The target is dihydrofolate reductase from Pseudomonadota.

Target sequence: MTRRLSLLAAMASNRVIGRNNALPWRLPADLKRFKALTMGQIIVMGRKTYESIGRPLPGRINIIVTRQPDLSVAGVTVTRSVEEALTACLIYPDKEIFIIGGAELYQQTLKHCQRLYLTEVQKAFEGDAFFPEFDRSDWHEIVREKHVQEEGEKLEYHFVVLERKLVA

Starting binder sequence: SKILKLIIELIKIIIKFNKVTNPEDARKIAKILIKQFDKALSEYNEAKDKGDEKKAKEYEEMAKLYAKVKLLLAKLYAKLLKQ

The two are predicted to dock like this:
Amino acid sequence: MTRRLSLLAAMASNRVIGRNNALPWRLPADLKRFKALTMGQIIVMGRKTYESIGRPLPGRINIIVTRQPDLSVAGVTVTRSVEEALTACLIYPDKEIFIIGGAELYQQTLKHCQRLYLTEVQKAFEGDAFFPEFDRSDWHEIVREKHVQEEGEKLEYHFVVLERKLVA
Amino acid sequence: SKILKLIIELIKIIIKFNKVTNPEDARKIAKILIKQFDKALSEYNEAKDKGDEKKAKEYEEMAKLYAKVKLLLAKLYAKLLKQ
Repeated sequence: MTRRLSLLAAMASNRVIGRNNALPWRLPADLKRFKALTMGQIIVMGRKTYESIGRPLPGRINIIVTRQPDLSVAGVTVTRSVEEALTACLIYPDKEIFIIGGAELYQQTLKHCQRLYLTEVQKAFEGDAFFPEFDRSDWHEIVREKHVQEEGEKLEYHFVVLERKLVA
Repeated sequence: SKILKLIIELIKIIIKFNKVTNPEDARKIAKILIKQFDKALSEYNEAKDKGDEKKAKEYEEMAKLYAKVKLLLAKLYAKLLKQ
């Protein structure tokens, strides 16, 4: 049985995903969606993304990809490559694997992903980390839920699910 | 010490895992280790919440050790699946 690799990301209209190791926006609904999608599953992240979160996320299998030799964190499986991270997932055969960032990890893994869970913030932001460009014609858009946040900064955002097209 | 006892138990688990040739039996052993890891992590979090620094540090060390062996077993499992 081929194991499905999923990716979860939030990005601005100019593909910004971060500024100074933080999101440039505040969207509590996106955090709620992230939790709902990943609870009980596997999350795979780079070191900078882990440091931004600040702790292992409860109720999920936390895997870090890093080249740093001596990182050891209670509650986290530390791996040195995407390949090693995917190997670590083999002992959890019934869990979905979510790539949750950052930019380098998205770049390394996107070509292997079968499903993208995107939050598309409908405004451009300044930032120093970007979601990689990709050919949307390779993907079926199976969900688009349009939302507007009225509290705080007024933002339109869309919850989007893309599924990779079969090769013809 | 508790850490020494854990190291001995983990060595026994690794040896047992390495002798198994049936993927389903290997997965059963991996589940045992995963359960022990989850328990250690739960105890770590409880000790942290209670402010019991000595207990928290002990379970933190145990959880880190379990996580390393989990990865080792996953690598051995991958090799078994390729046979």

All structures and binding effects here were predicted from computer models of the interface, and none was measured.

The first trial changed the binder's Lys64 to Arg and Ala74 to Asp. Lys64 had rested against the target's Ser72, Val73 and Ala74, while the binder's own Ala74 met target Thr87, Ala88 and Ile91. The pair was predicted to weaken binding greatly, and no reliable complex emerged. A charge against that largely nonpolar helical patch could be costly, though Arg64 may have contributed.

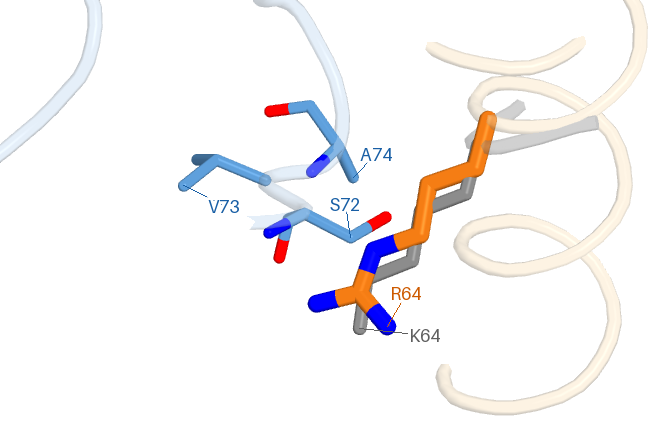
Lys64 to Arg, overlaid on the earlier pose near target Ser72, Val73 and Ala74, with the old side chain gray, the new one orange and target residues blue. Throughout, dashed lines are the polar contacts of just the one model drawn; only those that persist from model to model count as bonds in the text.

The second trial made Lys70 to Glu and Ala74 to Gln. Lys70 had lain against target Ile91 and Tyr92, forming a hydrogen bond with the tyrosine. By prediction, adding these substitutions made binding much weaker, and the binder's position became uncertain. Glutamate is shorter than lysine and opposite in charge, while glutamine needs more room than alanine, so either could have disturbed the fit.

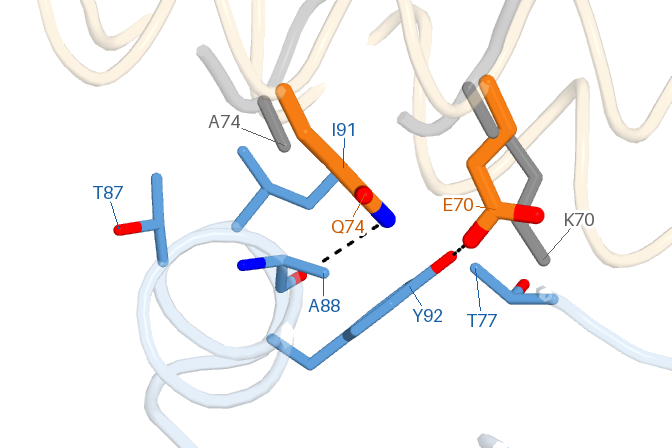
Ala74 to Gln and Lys70 to Glu, with target Thr77, Thr87, Ala88, Ile91 and Tyr92.

Next came Ala30 to Ile and Glu60 to Lys. Ala30 had touched target Ile91, and Glu60 had only grazed the target's Ala74. In modelled binding, this variant was badly impaired. Ile30 still met Ile91, but Lys60 had no lasting contact, and the binder's Ala74 lost target Ala88. The charge reversal may have mattered, but these small shifts did not explain so large a drop.

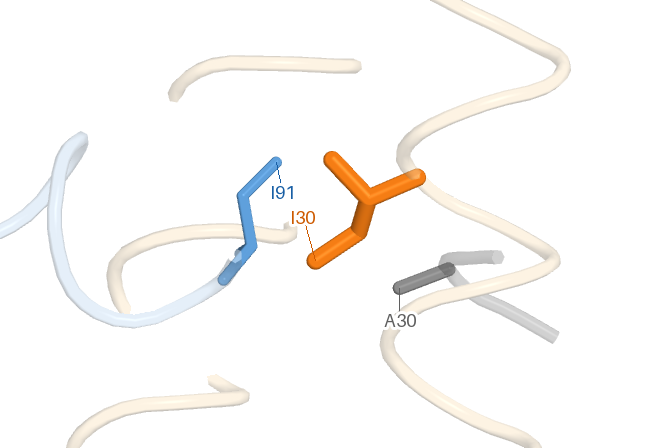
Ala30 to Ile, beside target Ile91.

The fourth trial combined Glu60 to Gln with Lys75 to Gln, at the position that had formed a salt bridge with target Glu84. The computed result: a far worse binder. Gln60 brushed the target's Ala74 as glutamate had, and Gln75 made a hydrogen bond to Glu84. Trading a charge pair for a neutral interaction plausibly cost something, although position 60 lost its charge too.

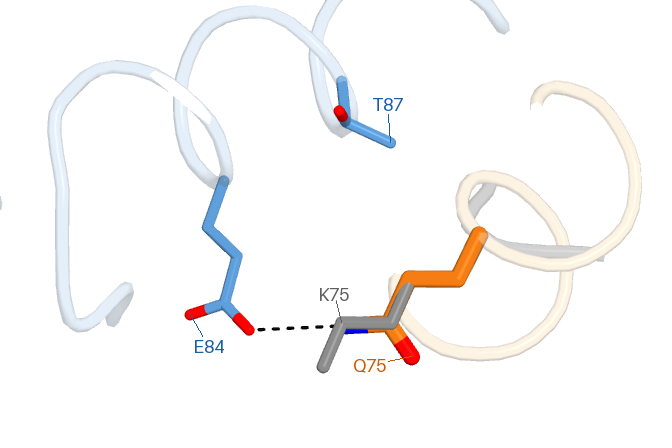
Lys75 to Gln, with target Glu84 and Thr87.

In the fifth trial, the binder was changed by Ala30 to Ile and Ala63 to Val, whose alanines had touched target Ile91 and Ala74 respectively. What followed for predicted binding was enhancement, and this became the best design so far, with both substitutions carried forward. Each new residue kept its partner, while the binder's Leu41, Ala74 and Tyr77 lost their packing on target Gly75, Ala88 and Leu90. Larger nonpolar side chains may have filled space better, though the credit could not be divided.

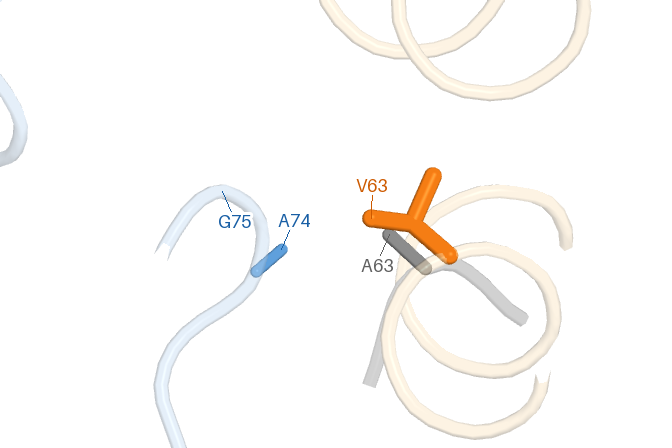
Ala63 to Val, near target Ala74 and Gly75.

From that design, the sixth trial made Lys64 to Phe and Tyr77 to Leu. Lys64 had been lying against target Val73 and Ala74, with Tyr77 just reaching target Leu90. The change seemed to hurt predicted binding severely, leaving no dependable arrangement of the two proteins. A rigid ring might have suited the target loop poorly, or the binder might have needed its tyrosine.

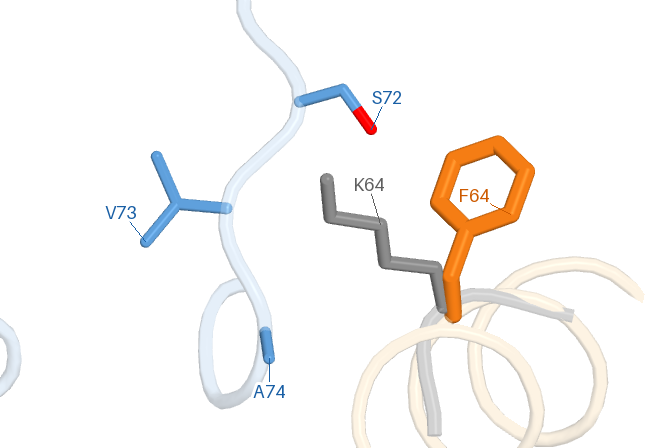
Lys64 to Phe, overlaid on the earlier pose beside target Ser72, Val73 and Ala74.

The seventh trial paired Tyr44 to Phe with Lys70 to Trp. Tyr44 had leaned on the target's Ala74, and Lys70 still held target Ile91 and Tyr92. Together they sharply weakened computed binding, and the binder could not be placed with confidence. Tryptophan probably could not mimic lysine's slender chain and charged tip, though the lost hydroxyl at position 44 may also have counted.

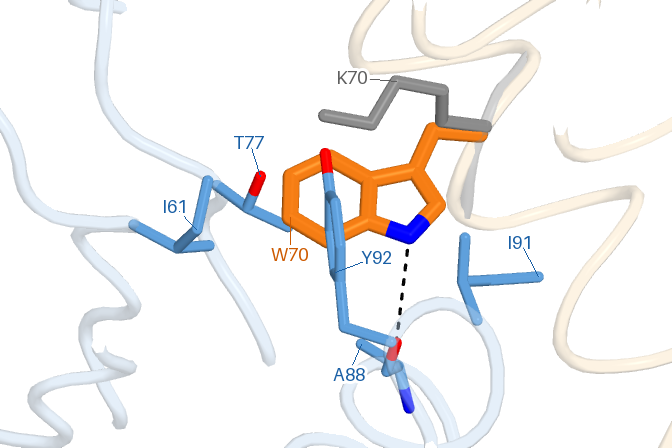
Lys70 to Trp, with target Ile61, Thr77, Ala88, Ile91 and Tyr92.

The eighth trial introduced Arg27 to Gln and Ala67 to Lys, replacing residues that had only skimmed target Pro93 and Val76 respectively. Adding them was expected to make binding weaker. Gln27 settled against Pro93, Lys67 formed hydrogen bonds to the backbone of target Val73 and Val76, and binder Leu41 and Tyr77 gained packing. However, Lys64 slipped off target Val73 and Ala74, and Lys70 no longer packed against Tyr92. Accommodating a long side chain at 67 may have displaced more useful contacts.

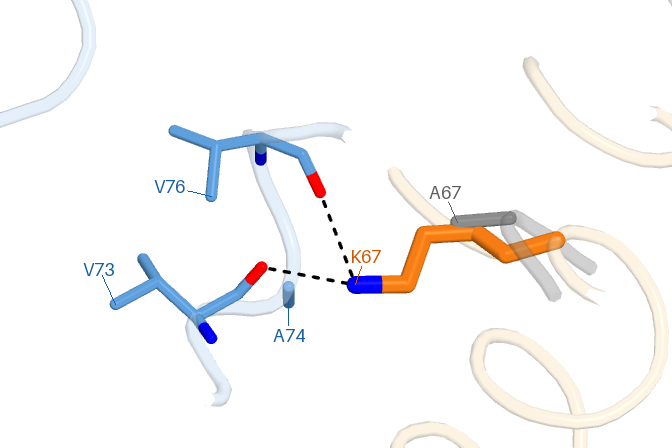
Ala67 to Lys, with target Val73, Ala74 and Val76.

The ninth trial made Ile34 to Trp and Ala74 to Ser. Ile34 had nestled against target Ile91 and Tyr92, and the binder's Ala74 against target Thr87. For predicted binding, the variant was heavily impaired, with no trustworthy model of the complex. Tryptophan could have crowded the site, and even serine's small hydroxyl could have been unwelcome in a nonpolar contact.

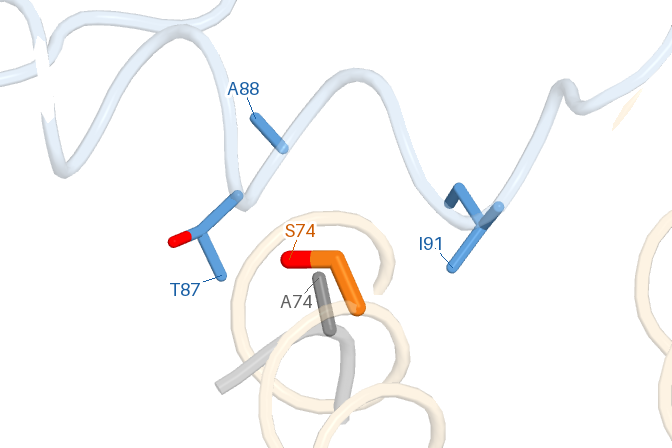
Ala74 to Ser, facing target Thr87, Ala88 and Ile91.

The tenth trial tested Leu71 to Phe and Tyr77 to Phe. Leu71 had sat among target Thr79, Glu84 and Ala88, with Tyr77 at the edge of target Leu90. The prediction: a much worse binder, whose placement was unresolved. Leucine's shape may have fitted between the target's strand and helix better than a flat ring, but the effect of losing the tyrosine hydroxyl could not be separated out.

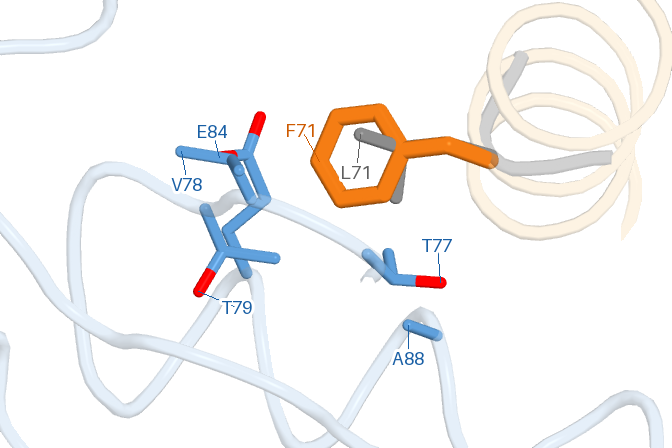
Leu71 to Phe, overlaid on the earlier pose near target Thr77, Val78, Thr79, Glu84 and Ala88.

In the eleventh trial, the binder was altered by Ile30 to Val and Val63 to Ile, at the contacts with target Ile91 and Ala74. The computed consequence was impaired binding. Both contacts survived, and the binder's Glu60 and Ala74 even gained packing on target Ala74 and Ala88 respectively. The contacts did not account for the decline, which may have reflected a fine preference for side chain size.

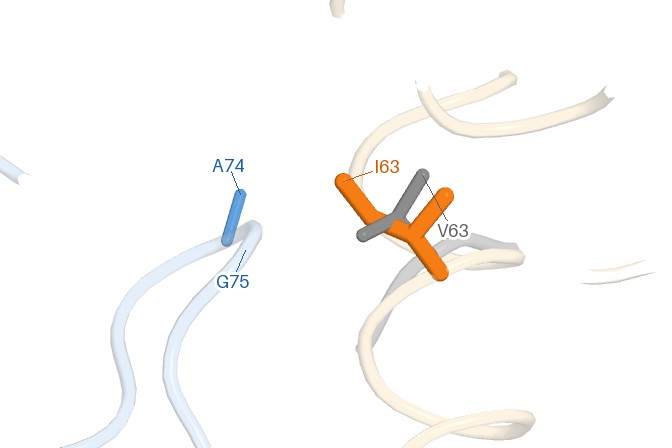
Val63 to Ile, near target Ala74 and Gly75.

The twelfth trial made Arg27 to Glu and Ile30 to Met. Arg27 had brushed target Pro93, and Ile30 had pressed against target Ile91. This change appeared to hurt binding in the model. Met30 kept Ile91, but Glu27 had no stable partner. A carboxylate offers little to a proline ring, and flexible methionine may have fitted less snugly than isoleucine.

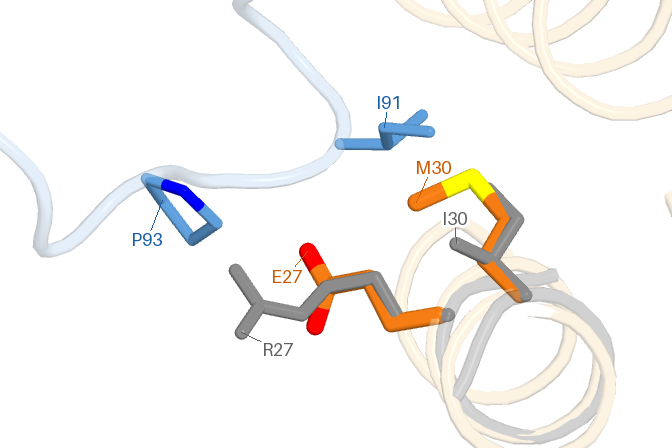
Ile30 to Met and Arg27 to Glu, with target Ile91 and Pro93.

The thirteenth trial joined Lys70 to Arg with Ala78 to Met. Lys70 had engaged target Ile91 and Tyr92, while Ala78 had lightly touched target Thr87 and Leu90. These substitutions weakened predicted binding considerably. Arg70 retained Ile91 and the hydrogen bond to Tyr92, added another to target Thr77, and Met78 rested on Leu90. Yet Arg70 no longer packed on Tyr92, and binder Leu71 lost target Thr79. The extra bulk at either position may have strained the fit.

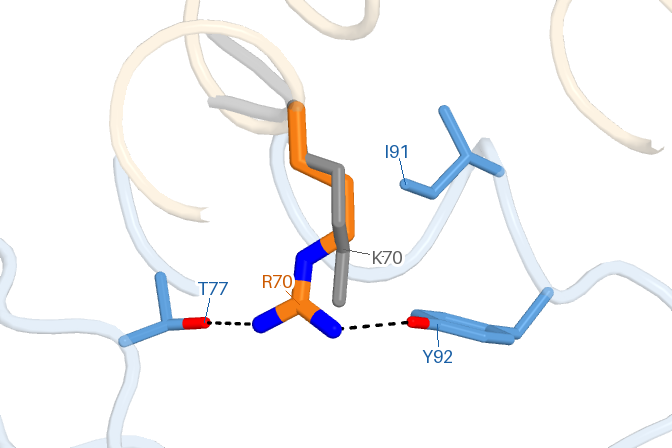
Lys70 to Arg, with target Thr77, Ile91 and Tyr92.

The fourteenth trial made Leu4 to Gly and Lys64 to Leu. Leu4 had no regular contact with the target, whereas Lys64 had touched target Val73 and Ala74. Adding the pair left expected binding about the same, and the best design so far stood. Leu64 kept both partners, Gly4 remained out of contact, and binder Leu71 lost target Thr79. This suggested that position 64 contributed mainly through its carbon chain, with the charge dispensable.

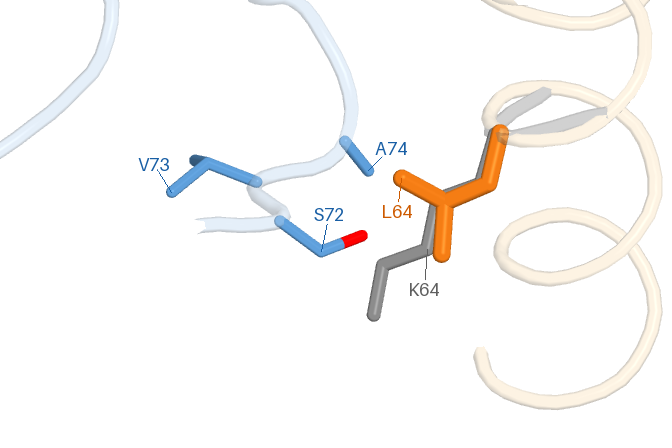
Lys64 to Leu, beside target Ser72, Val73 and Ala74.

The fifteenth trial combined Lys70 to Arg, at the contact with target Ile91 and Tyr92, and Ala74 to Asp, opposite target Thr87. Modelled binding of this variant was severely impaired, and no convincing complex formed. Both substitutions had appeared in earlier poor variants. Since Arg70 had previously allowed a defined complex, the aspartate was the likelier cause of the uncertain placement.

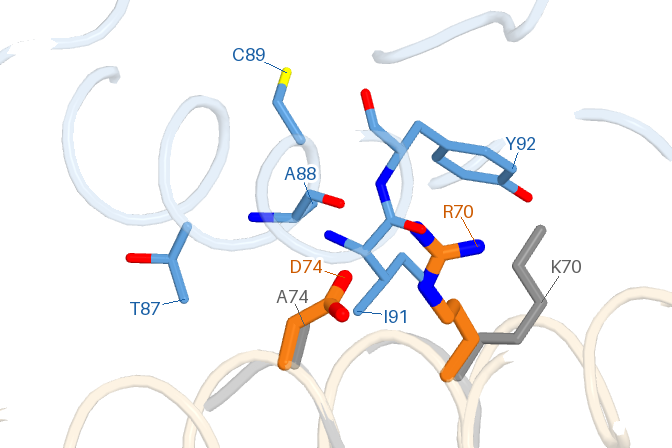
Lys70 to Arg and Ala74 to Asp, overlaid on the earlier pose with target Thr87, Ala88, Cys89, Ile91 and Tyr92.

The sixteenth trial made Arg27 to Met and Ala67 to Thr, where the old residues had only glanced off target Pro93 and Val76. The prediction: a better binder. It became the best design so far, and both substitutions were kept. Met27 lay against Pro93 and Thr67 reached target Thr77, although binder Leu71 lost target Thr79. Methionine's nonpolar chain plausibly suited the proline, while compact threonine may have filled a gap without pushing its neighbors aside. Neither was tested alone.

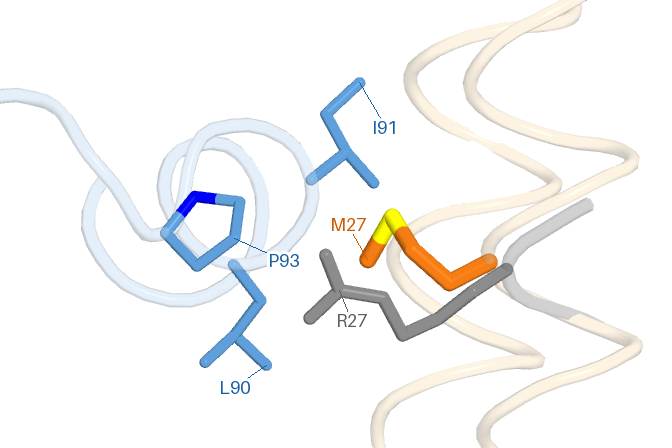
Arg27 to Met, with target Leu90, Ile91 and Pro93.

In the seventeenth trial, that binder was changed by Glu60 to Ala and Tyr77 to Glu. Glu60 had grazed the target's Ala74, and Tyr77 was now resting on target Leu90. What followed was a large loss of predicted binding, with no reliable placement. Glutamate would be a poor partner for leucine, although every variant that replaced Glu60 had also fared badly.

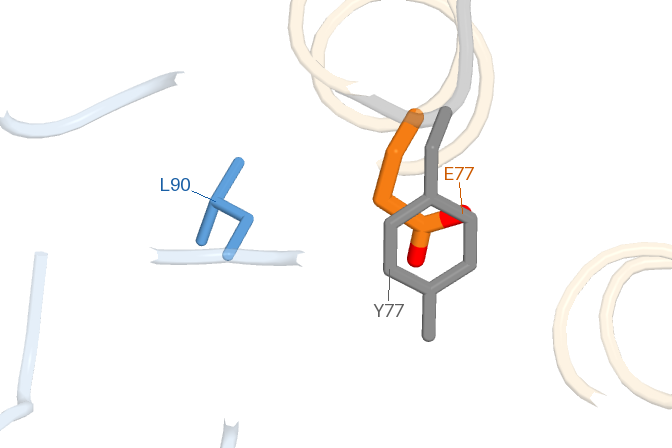
Tyr77 to Glu, overlaid on the earlier pose beside target Leu90.

The eighteenth trial made Glu60 to Gln, at that same faint contact, and Ala74 to Glu, where the alanine had met target Thr87 and Ala88. The change seemed to hurt computed binding greatly, and the complex was again uncertain. Like the other replacements for the binder's Ala74, glutamate was larger and more polar, probably a poor match for this close contact, though Gln60 may have shared the blame.

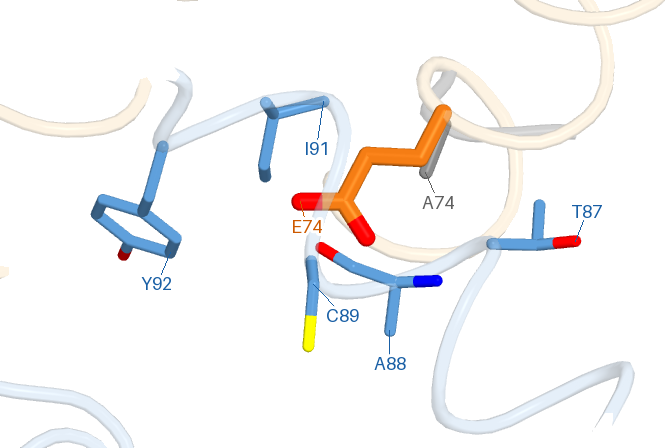
Ala74 to Glu, overlaid on the earlier pose with target Thr87, Ala88, Cys89, Ile91 and Tyr92.

The best design overall came from the sixteenth trial and carried Arg27 to Met, Ala30 to Ile, Ala63 to Val and Ala67 to Thr. It had a confidently modelled interface and was predicted to bind better than the starting design.

Final binder sequence: SKILKLIIELIKIIIKFNKVTNPEDAMKIIKILIKQFDKALSEYNEAKDKGDEKKAKEYEEMVKLYTKVKLLLAKLYAKLLKQ

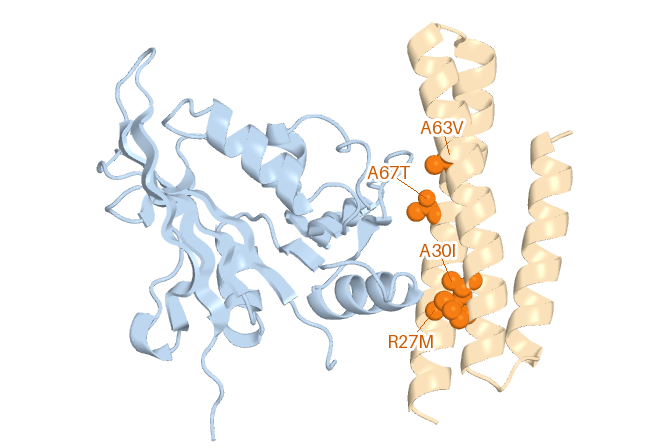
The final complex, with the target pale blue, the binder pale orange and the side chains that differ from the start as orange spheres.

For this target, the predictions favored modest, mostly nonpolar additions around a preserved center. On the target's helix and the loop after it, they favored binder Ile30 and Ile34 against Ile91, Met27 against Pro93, Tyr77 against Leu90, and a small, nonpolar Ala74 against Thr87 and Ala88. Near the target's strand, they favored compact Thr67 and aliphatic Leu71 against Thr77. The target loop around Ala74 took Val63, Tyr44 and either lysine or leucine at binder position 64. The favored polar links were binder Lys70 to target Tyr92 and binder Lys75 to target Glu84, and Glu60 seemed worth keeping despite its slight contact.

The predictions disfavored variants with polar or charged residues at binder position 74, new aromatic rings at 34, 64, 70 or 71, a lysine at 67, or any tested replacement of Lys70, Lys75 or Tyr77. Because substitutions always came in pairs, these preferences remain inferences, but extra hydrogen bonds and contacts were no guarantee of better predicted binding.